The binder covers a mostly polar, charged surface on a flavodoxin-like domain-containing protein from Oscillospiraceae. This surface runs from a helix bearing a glutamate and two arginines, across a loop and a short strand, to an alanine and a tyrosine that offer nonpolar contact. All structures and effects on binding here are computed estimates, not measurements.

Target sequence: MKYKMTVLYYSKAGNAEALARAIAREQQTKGDQIPPAYPCEAQKLLLIGLETNKAVDKQVNAFVRDLNPNRTKNVAFFCAGDDVSKLDELKSILKGNGVNVLDDVFTCQVKGGLFKAGKVSDEDIKKAVAWSNKVVDSLL

The starting minibinder, 77 residues long: NLPPSARADERDRRIYMRNYREFQQRLQALQQQLQQAKQQGGSGQQIQNLQRRIQFAREDMRFDKEKYMQRRRERQQ

Modelled complex:
Amino acid sequence: MKYKMTVLYYSKAGNAEALARAIAREQQTKGDQIPPAYPCEAQKLLLIGLETNKAVDKQVNAFVRDLNPNRTKNVAFFCAGDDVSKLDELKSILKGNGVNVLDDVFTCQVKGGLFKAGKVSDEDIKKAVAWSNKVVDSLL
Amino acid sequence: NLPPSARADERDRRIYMRNYREFQQRLQALQQQLQQAKQQGGSGQQIQNLQRRIQFAREDMRFDKEKYMQRRRERQQ
Repeated sequence: MKYKMTVLYYSKAGNAEALARAIAREQQTKGDQIPPAYPCEAQKLLLIGLETNKAVDKQVNAFVRDLNPNRTKNVAFFCAGDDVSKLDELKSILKGNGVNVLDDVFTCQVKGGLFKAGKVSDEDIKKAVAWSNKVVDSLL
Repeated sequence: NLPPSARADERDRRIYMRNYREFQQRLQALQQQLQQAKQQGGSGQQIQNLQRRIQFAREDMRFDKEKYMQRRRERQQ
């Protein structure tokens, strides 16, 4: 692990969790749900994983509103889904709190069929892991 | 003054010990939340969520230890 970082996620469908668990393994760091069980402080980077098929949950909004540079210097988002407009309010809150929000956002398509819930693919997971390495290295 | 490989070992050990403390604190917080949920009549879904997160925390600790030991072995060969 190159510096203090944490991977957090909010996942009802399990898709953001699958991405987050793989990223946390690659980065050899902690992964947990929002709200996390242990307060994140003095982090250089938080990677925050969300699912874009629904509105941002109030618990995610509350967590983000309480972030500041003492808790984390930087945030980057990764998404199960491709509706990045769901991030707009969260990014505005973080910027207003003085937290640097990285522009590089991971997205993937999560499409279900008529009788199947959509799931992230192994290829999407590999791409998310590669994205996380790029983001982590950009802050060295 | 330590030789270069011993300095790398000491740095890796310090990082591992810091990470271990953070993993342990997360695990302890989850275990306390699970105990509280059981005492307060928490839903089965809440309890299962906490149990799953405890499992993940233990897996993360094992994985971090394995990577630390692997780095040490590779440096000592």

The binder lays two helices on this surface. Helix 1 meets target K4, the stretch from T29 to D32, A37 and Y38. Helix 2 meets target E17, R21, R25, Q28 and the strand around D32.

## Design 1

Q to R at position 25, R to Q at position 58 and F to Y at position 63 are together a predicted wash. On helix 1, the glutamine hydrogen-bonds to target Y38, whereas the arginine only grazes it. On helix 2, position 58 has no lasting contact either way, and tyrosine at 63 rests against target R25 as phenylalanine does. The starting design remains the running best.

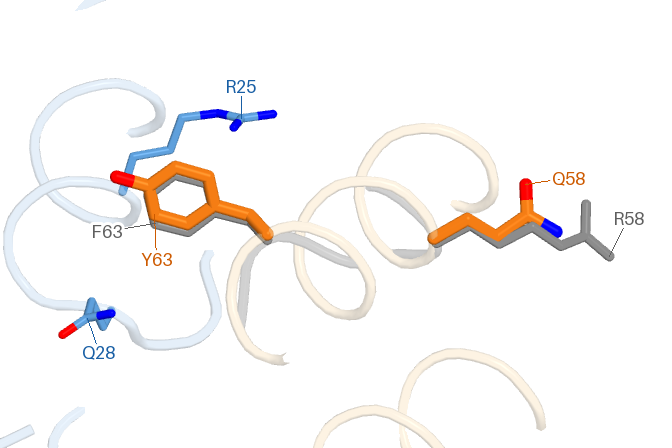
F to Y at position 63 and R to Q at position 58, with old side chains gray, new ones orange, and target R25 and Q28 blue. Only one of the repeated predictions is pictured each time, with dashes for its possible hydrogen bonds; some don't hold up in repeat predictions, and the text doesn't count them.

## Design 2

For R to H at position 53 with D to T at position 64, the prediction is greatly weakened binding. Binder R53 forms a salt bridge with target D32, lies against Q33 and hydrogen-bonds to the P35 backbone, while binder D64 only brushes target Q28. The variant cannot be placed reliably. Histidine is shorter and mostly neutral, making position 53 the likelier cause.

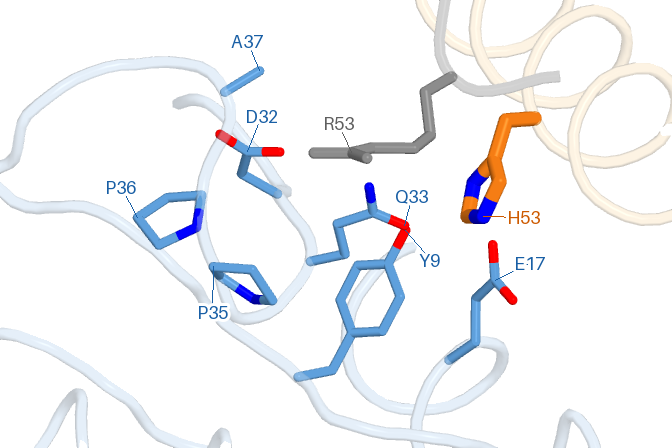
R to H at position 53, near target D32, Q33 and P35.

## Design 3

Next come N to D at position 49 and K to A at position 67, and the result is predicted to bind about as tightly as the running best. Position 49 loses its hydrogen bond to target Q33, alanine at 67 still touches target Q28, and binder D60 gains contacts with target K30 and G31. These changes may be minor or may cancel. Neither mutation is kept.

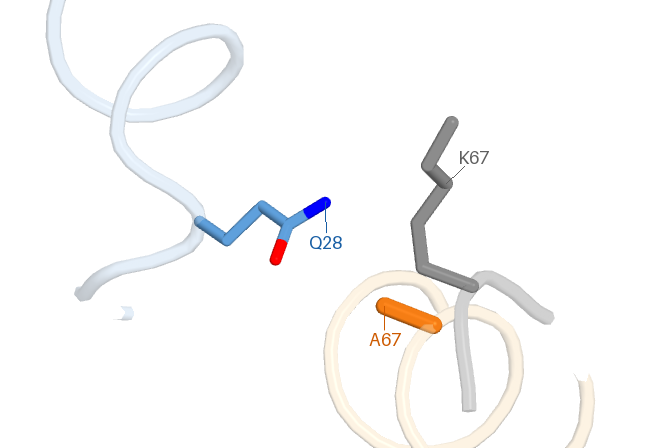
K to A at position 67, beside target Q28.

## Design 4

With R to T at position 53 and F to W at position 63, the modelled grip is far looser than before. No dependable pose emerges. Threonine cannot reproduce the arginine's salt bridge to target D32, which may be explanation enough, although the larger ring at 63 could also fit poorly against target R25.

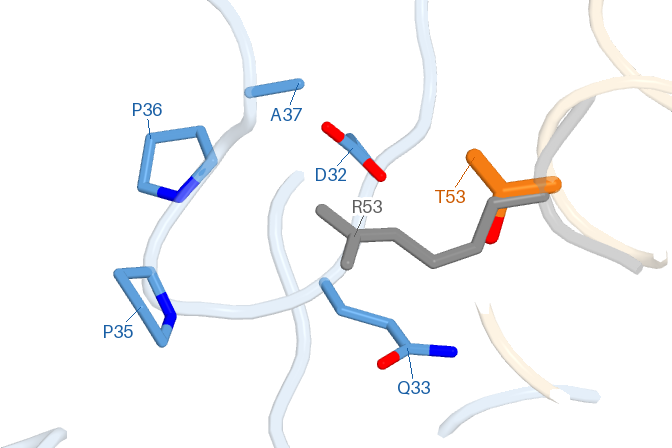
R to T at position 53, overlaid on the earlier pose near target D32, Q33 and P35.

## Design 5

In the variant with F to L at position 23 and E to W at position 59, the predicted hold is much weaker. In the running best, binder F23 lies against target T29 and K30, and binder E59 pairs with target R21 and R25. One mutation shrinks a packing surface and the other replaces a charge with bulk. With no trustworthy pose, their effects cannot be separated.

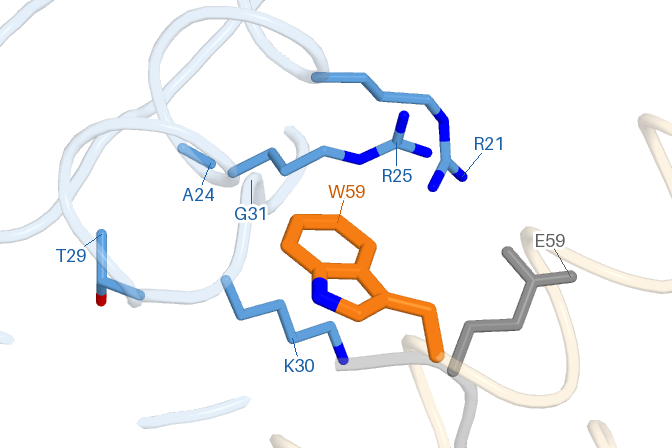
E to W at position 59, near target R21, A24 and R25.

## Design 6

For binding, E to F at position 22 with D to E at position 60 is a large predicted step backward. Binder E22 forms salt bridges with target K4 and K30, which phenylalanine cannot do. Binder D60 pairs with target R21, and glutamate keeps that charge but holds it one carbon farther out. Either could matter, and the variant's placement is too uncertain to tell.

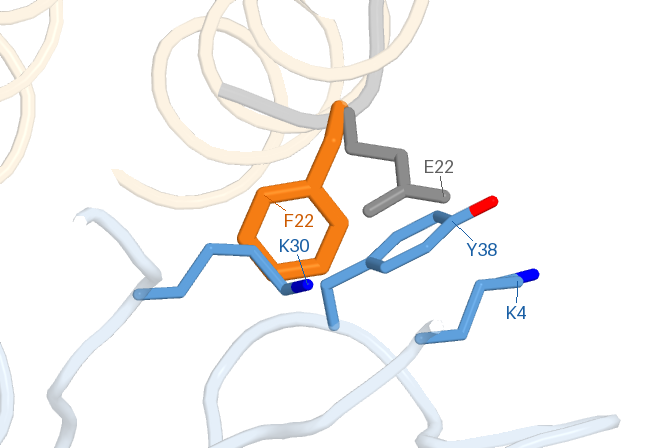
E to F at position 22, overlaid on the earlier pose beside target K4, K30 and Y38.

## Design 7

R to Q at position 26 and Q to E at position 45 give a large predicted improvement. Glutamine at 26 keeps the hydrogen bond to the target G31 backbone and leans on K30 instead of D32. Position 45 makes no stable contact before or after. Elsewhere, binder Q33 reaches target A37, binder D60 adds a salt bridge to target R25, and binder D64 hydrogen-bonds to target Q28.

Both mutations make the binder less positive, which plausibly suits a patch rich in lysine and arginine. Both are carried into the new running best.

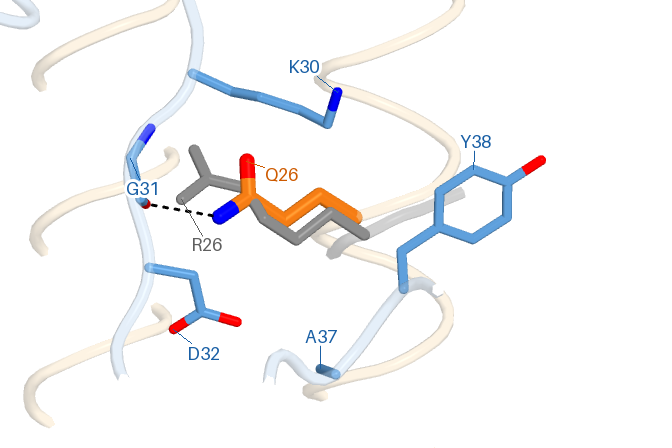
R to Q at position 26, near target K30, G31 and D32.

## Design 8

For R to E at position 52, F to K at position 56 and F to L at position 63, the computed call is sharply weakened binding. In the running best, binder R52 pairs with target E17, binder F56 covers target E17 and R21, and binder F63 rests on target R25. All three positions lose contact, and the binder sits differently. Like charges may contribute, since the old pose would put glutamate near target E17 and lysine near target R21.

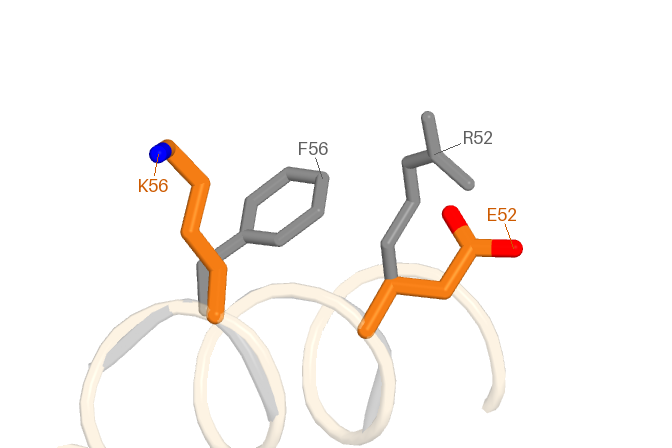
F to K at position 56 and R to E at position 52, with the old binder overlaid on the new pose.

## Design 9

Here the mutations are Q to R at position 26 and N to Q at position 49, and the result is a far looser predicted binder than the running best. The restored arginine still bonds to the target G31 backbone but sits near positively charged target R21. Position 49 keeps its hydrogen bond to target Q33. Binder Q33, E59 and D64 lose contacts with target A37, R25 and Q28, respectively. Together with design 7, this suggests that arginine suits position 26 poorly, though neither design changes it alone.

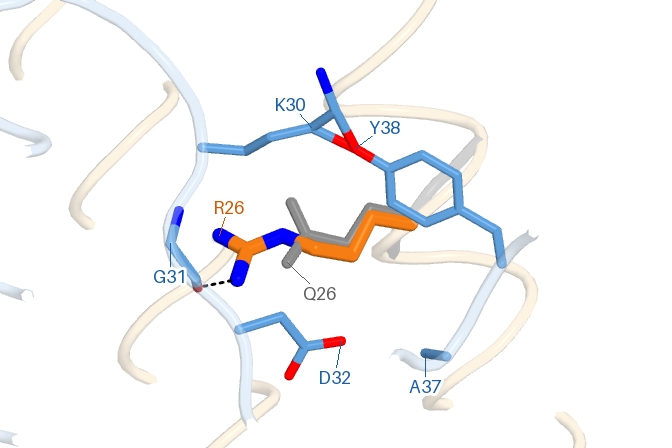
Q to R at position 26, near target G31, D32 and Y38.

## Design 10

With R to F at position 52 and D to E at position 60, the expected grip is much looser. Position 52 trades its salt bridge with target E17 for packing against R21. Aspartate at 60 pairs with both target R21 and R25, but glutamate keeps only R25, and binder E59 loses its bridges to both. Disruption of this charged network probably outweighs the packing gained elsewhere.

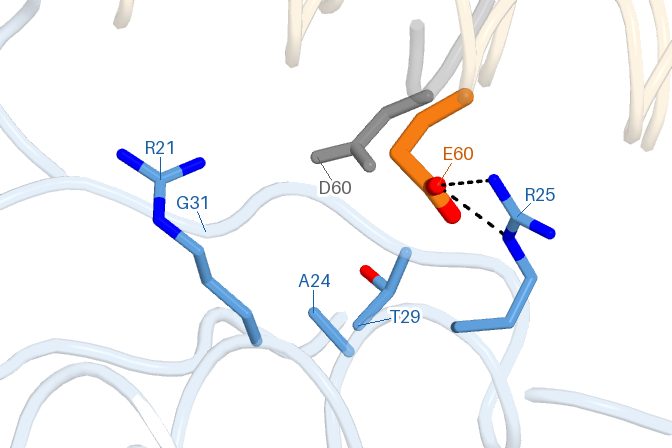
D to E at position 60, near target R21 and R25.

## Design 11

In the variant with Q to L at position 25 and D to V at position 64, the modelled hold is stronger. Both positions give up hydrogen bonds but stay in contact, leucine with target Y38 and valine with target Q28. Binder A29 now touches Y38 too. Better nonpolar packing may be the reason, enough to offset losing the links from binder E59 to target R25 and binder R71 to target Q28. This becomes the running best.

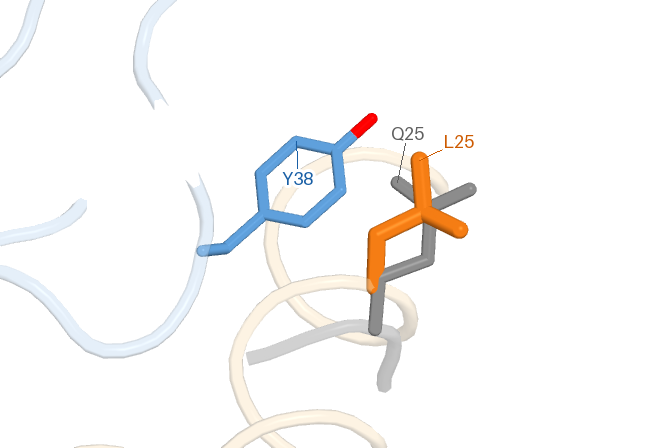
Q to L at position 25, beside target Y38.

## Design 12

In binding terms, I to N at position 15, L to R at position 25 and F to I at position 56 are a predicted improvement over the running best. Position 15 shifts from target M1 to K2. Arginine at 25 lies against target Y38 and hydrogen-bonds to it, while isoleucine at 56 keeps target R21 but leaves E17. Binder N19 gains a hydrogen bond to the target Q28 backbone, and binder E22 gains others to target Y38 and Q43.

The richer polar network on helix 1 may explain the gain. Arginine at 25 hardly reaches Y38 in design 1, so its role seems to depend on its surroundings. All three mutations are carried forward.

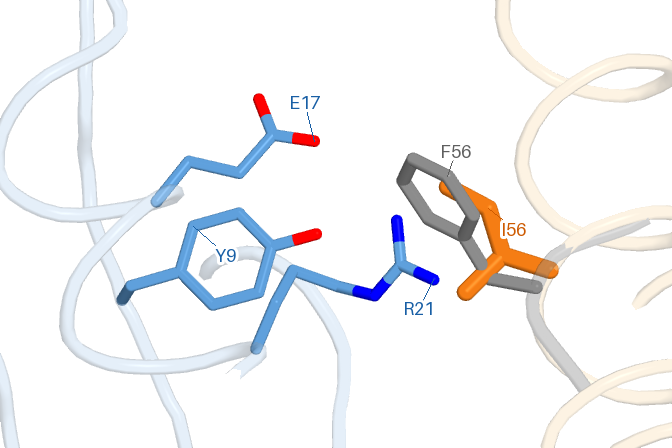
F to I at position 56, near target Y9, E17 and R21.

## Design 13

Y to H at position 16, Q to L at position 26 and L to V at position 30 amount to a predicted impairment. Histidine at 16 just skims target M1, and position 30 still touches target A37. Leucine at 26 contacts target D32 and Y38, but its side chain cannot hydrogen-bond to the G31 backbone, a plausible cost. Binder E22 also loses its hydrogen bond to target Y38, and binder F23 and A29 lose some packing.

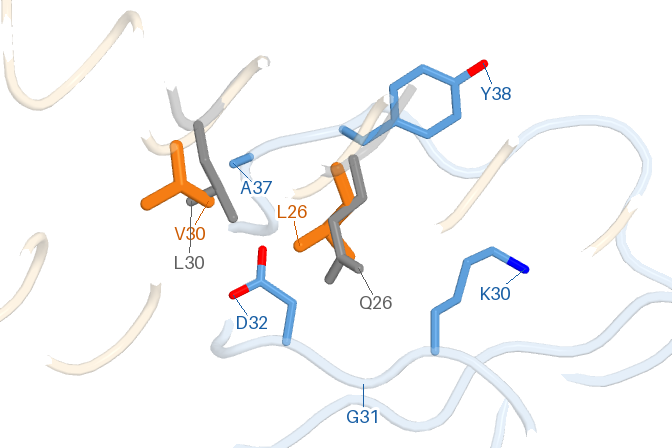
Q to L at position 26 and L to V at position 30, near target G31, D32, A37 and Y38.

## Design 14

For R to W at position 52 with V to Q at position 64, binding is computed to be severely weakened. Tryptophan cannot replace the salt bridge to target E17, and glutamine puts a polar group where valine meets target Q28. There is no reliable pose to inspect, but designs 8 and 10 also cast suspicion on losing binder R52.

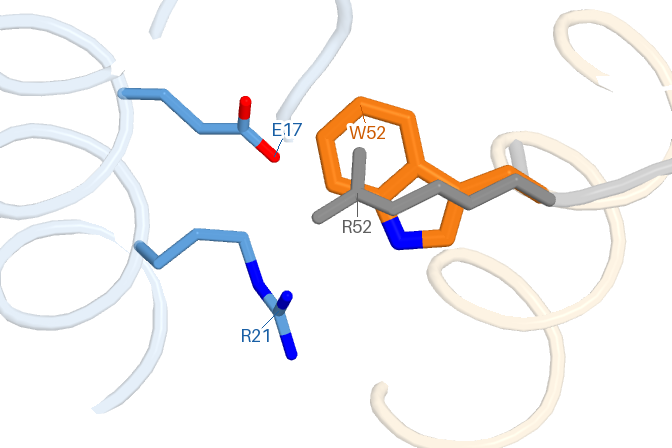
R to W at position 52, overlaid on the earlier pose beside target E17 and R21.

## Design 15

This design tests R to K at position 25, Q to L at position 26 and R to Y at position 71, and it is predicted to bind more loosely than the running best. Lysine touches target Y38 without the arginine's hydrogen bond. Leucine again adds packing but gives up the bond to target G31, and position 71 lets go of target Q28. Binder E22 also loses target Q43. A new bond from binder R18 to the target Y3 backbone apparently does not compensate.

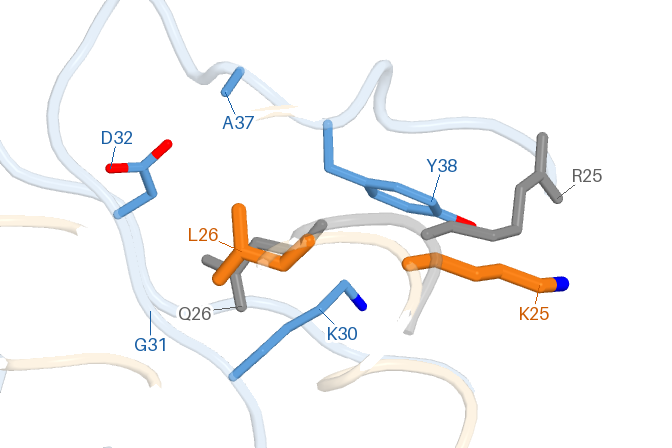
Q to L at position 26 and R to K at position 25, near target K30, G31, D32 and Y38.

## Design 16

With R to F at position 53 and R to M at position 71, the predicted grip is far looser. Neither nonpolar replacement can supply the old interaction, a salt bridge to target D32 from 53 or a hydrogen bond like arginine's to target Q28 from 71. The binder finds no convincing placement. Design 15 keeps a pose without binder R71, which points toward position 53.

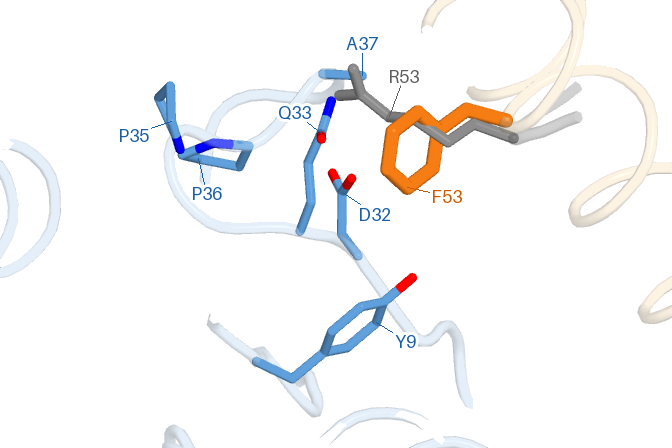
R to F at position 53, near target D32, Q33 and P35.

## Design 17

In the variant with E to F at position 22, R to Q at position 53 and D to W at position 60, the expected hold is much weaker. These mutations remove charged partners for target K4 and K30, D32, and R21 and R25, respectively. The pose is unresolved, plausibly because both helices lose salt bridges at once.

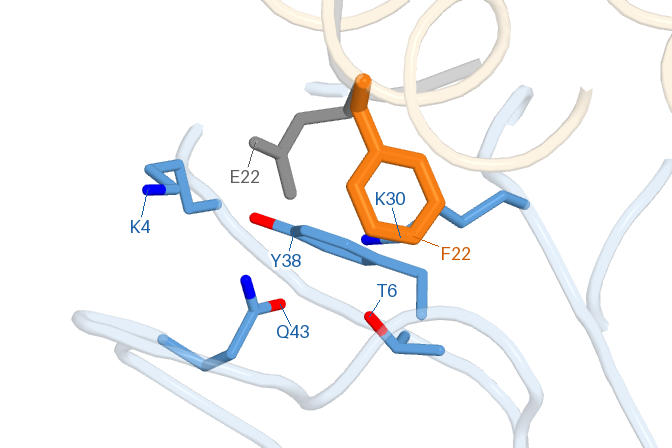
E to F at position 22, overlaid on the earlier pose near target K4, K30, Y38 and Q43.

## What the predictions favor

The overall best is design 12, predicted to bind far better than the start, with a confidently modelled interface. It carries I to N at position 15, Q to R at 25, R to Q at 26, Q to E at 45, F to I at 56 and D to V at 64.

Final sequence: NLPPSARADERDRRNYMRNYREFQRQLQALQQQLQQAKQQGGSGEQIQNLQRRIQIAREDMRFVKEKYMQRRRERQQ

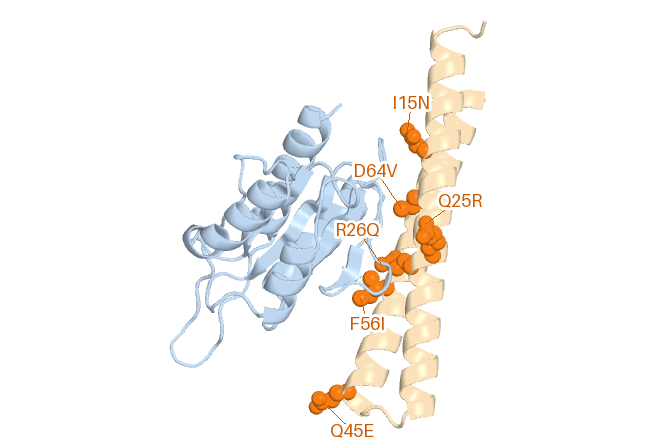
The final complex, with the target pale blue, the binder pale orange and side chains that differ from the start as orange spheres.

The predictions favor matched charges across both binder helices: glutamate at 22 for target K4 and K30, arginine at 52 for target E17, arginine at 53 for target D32, and aspartate at 60 for target R21 and R25. Every design altering one of these fares far worse, though always with other mutations present.

At binder position 26 they favor glutamine, a neutral hydrogen-bond partner for the target G31 backbone. Position 25 does well with leucine or arginine when it lies against target Y38. Nonpolar side chains complete the interface: binder F23 on target T29 and K30, A29 and L30 on target A37, isoleucine or phenylalanine at 56 on target R21, phenylalanine or tyrosine at 63 on target R25, and valine at 64 on target Q28. Binder positions 49, 58 and 67 look more forgiving.

On this evidence, avoid arginine or leucine at 26, lengthening the aspartate at 60, and trading the salt bridges at 22, 52, 53 or 60 for aromatic bulk.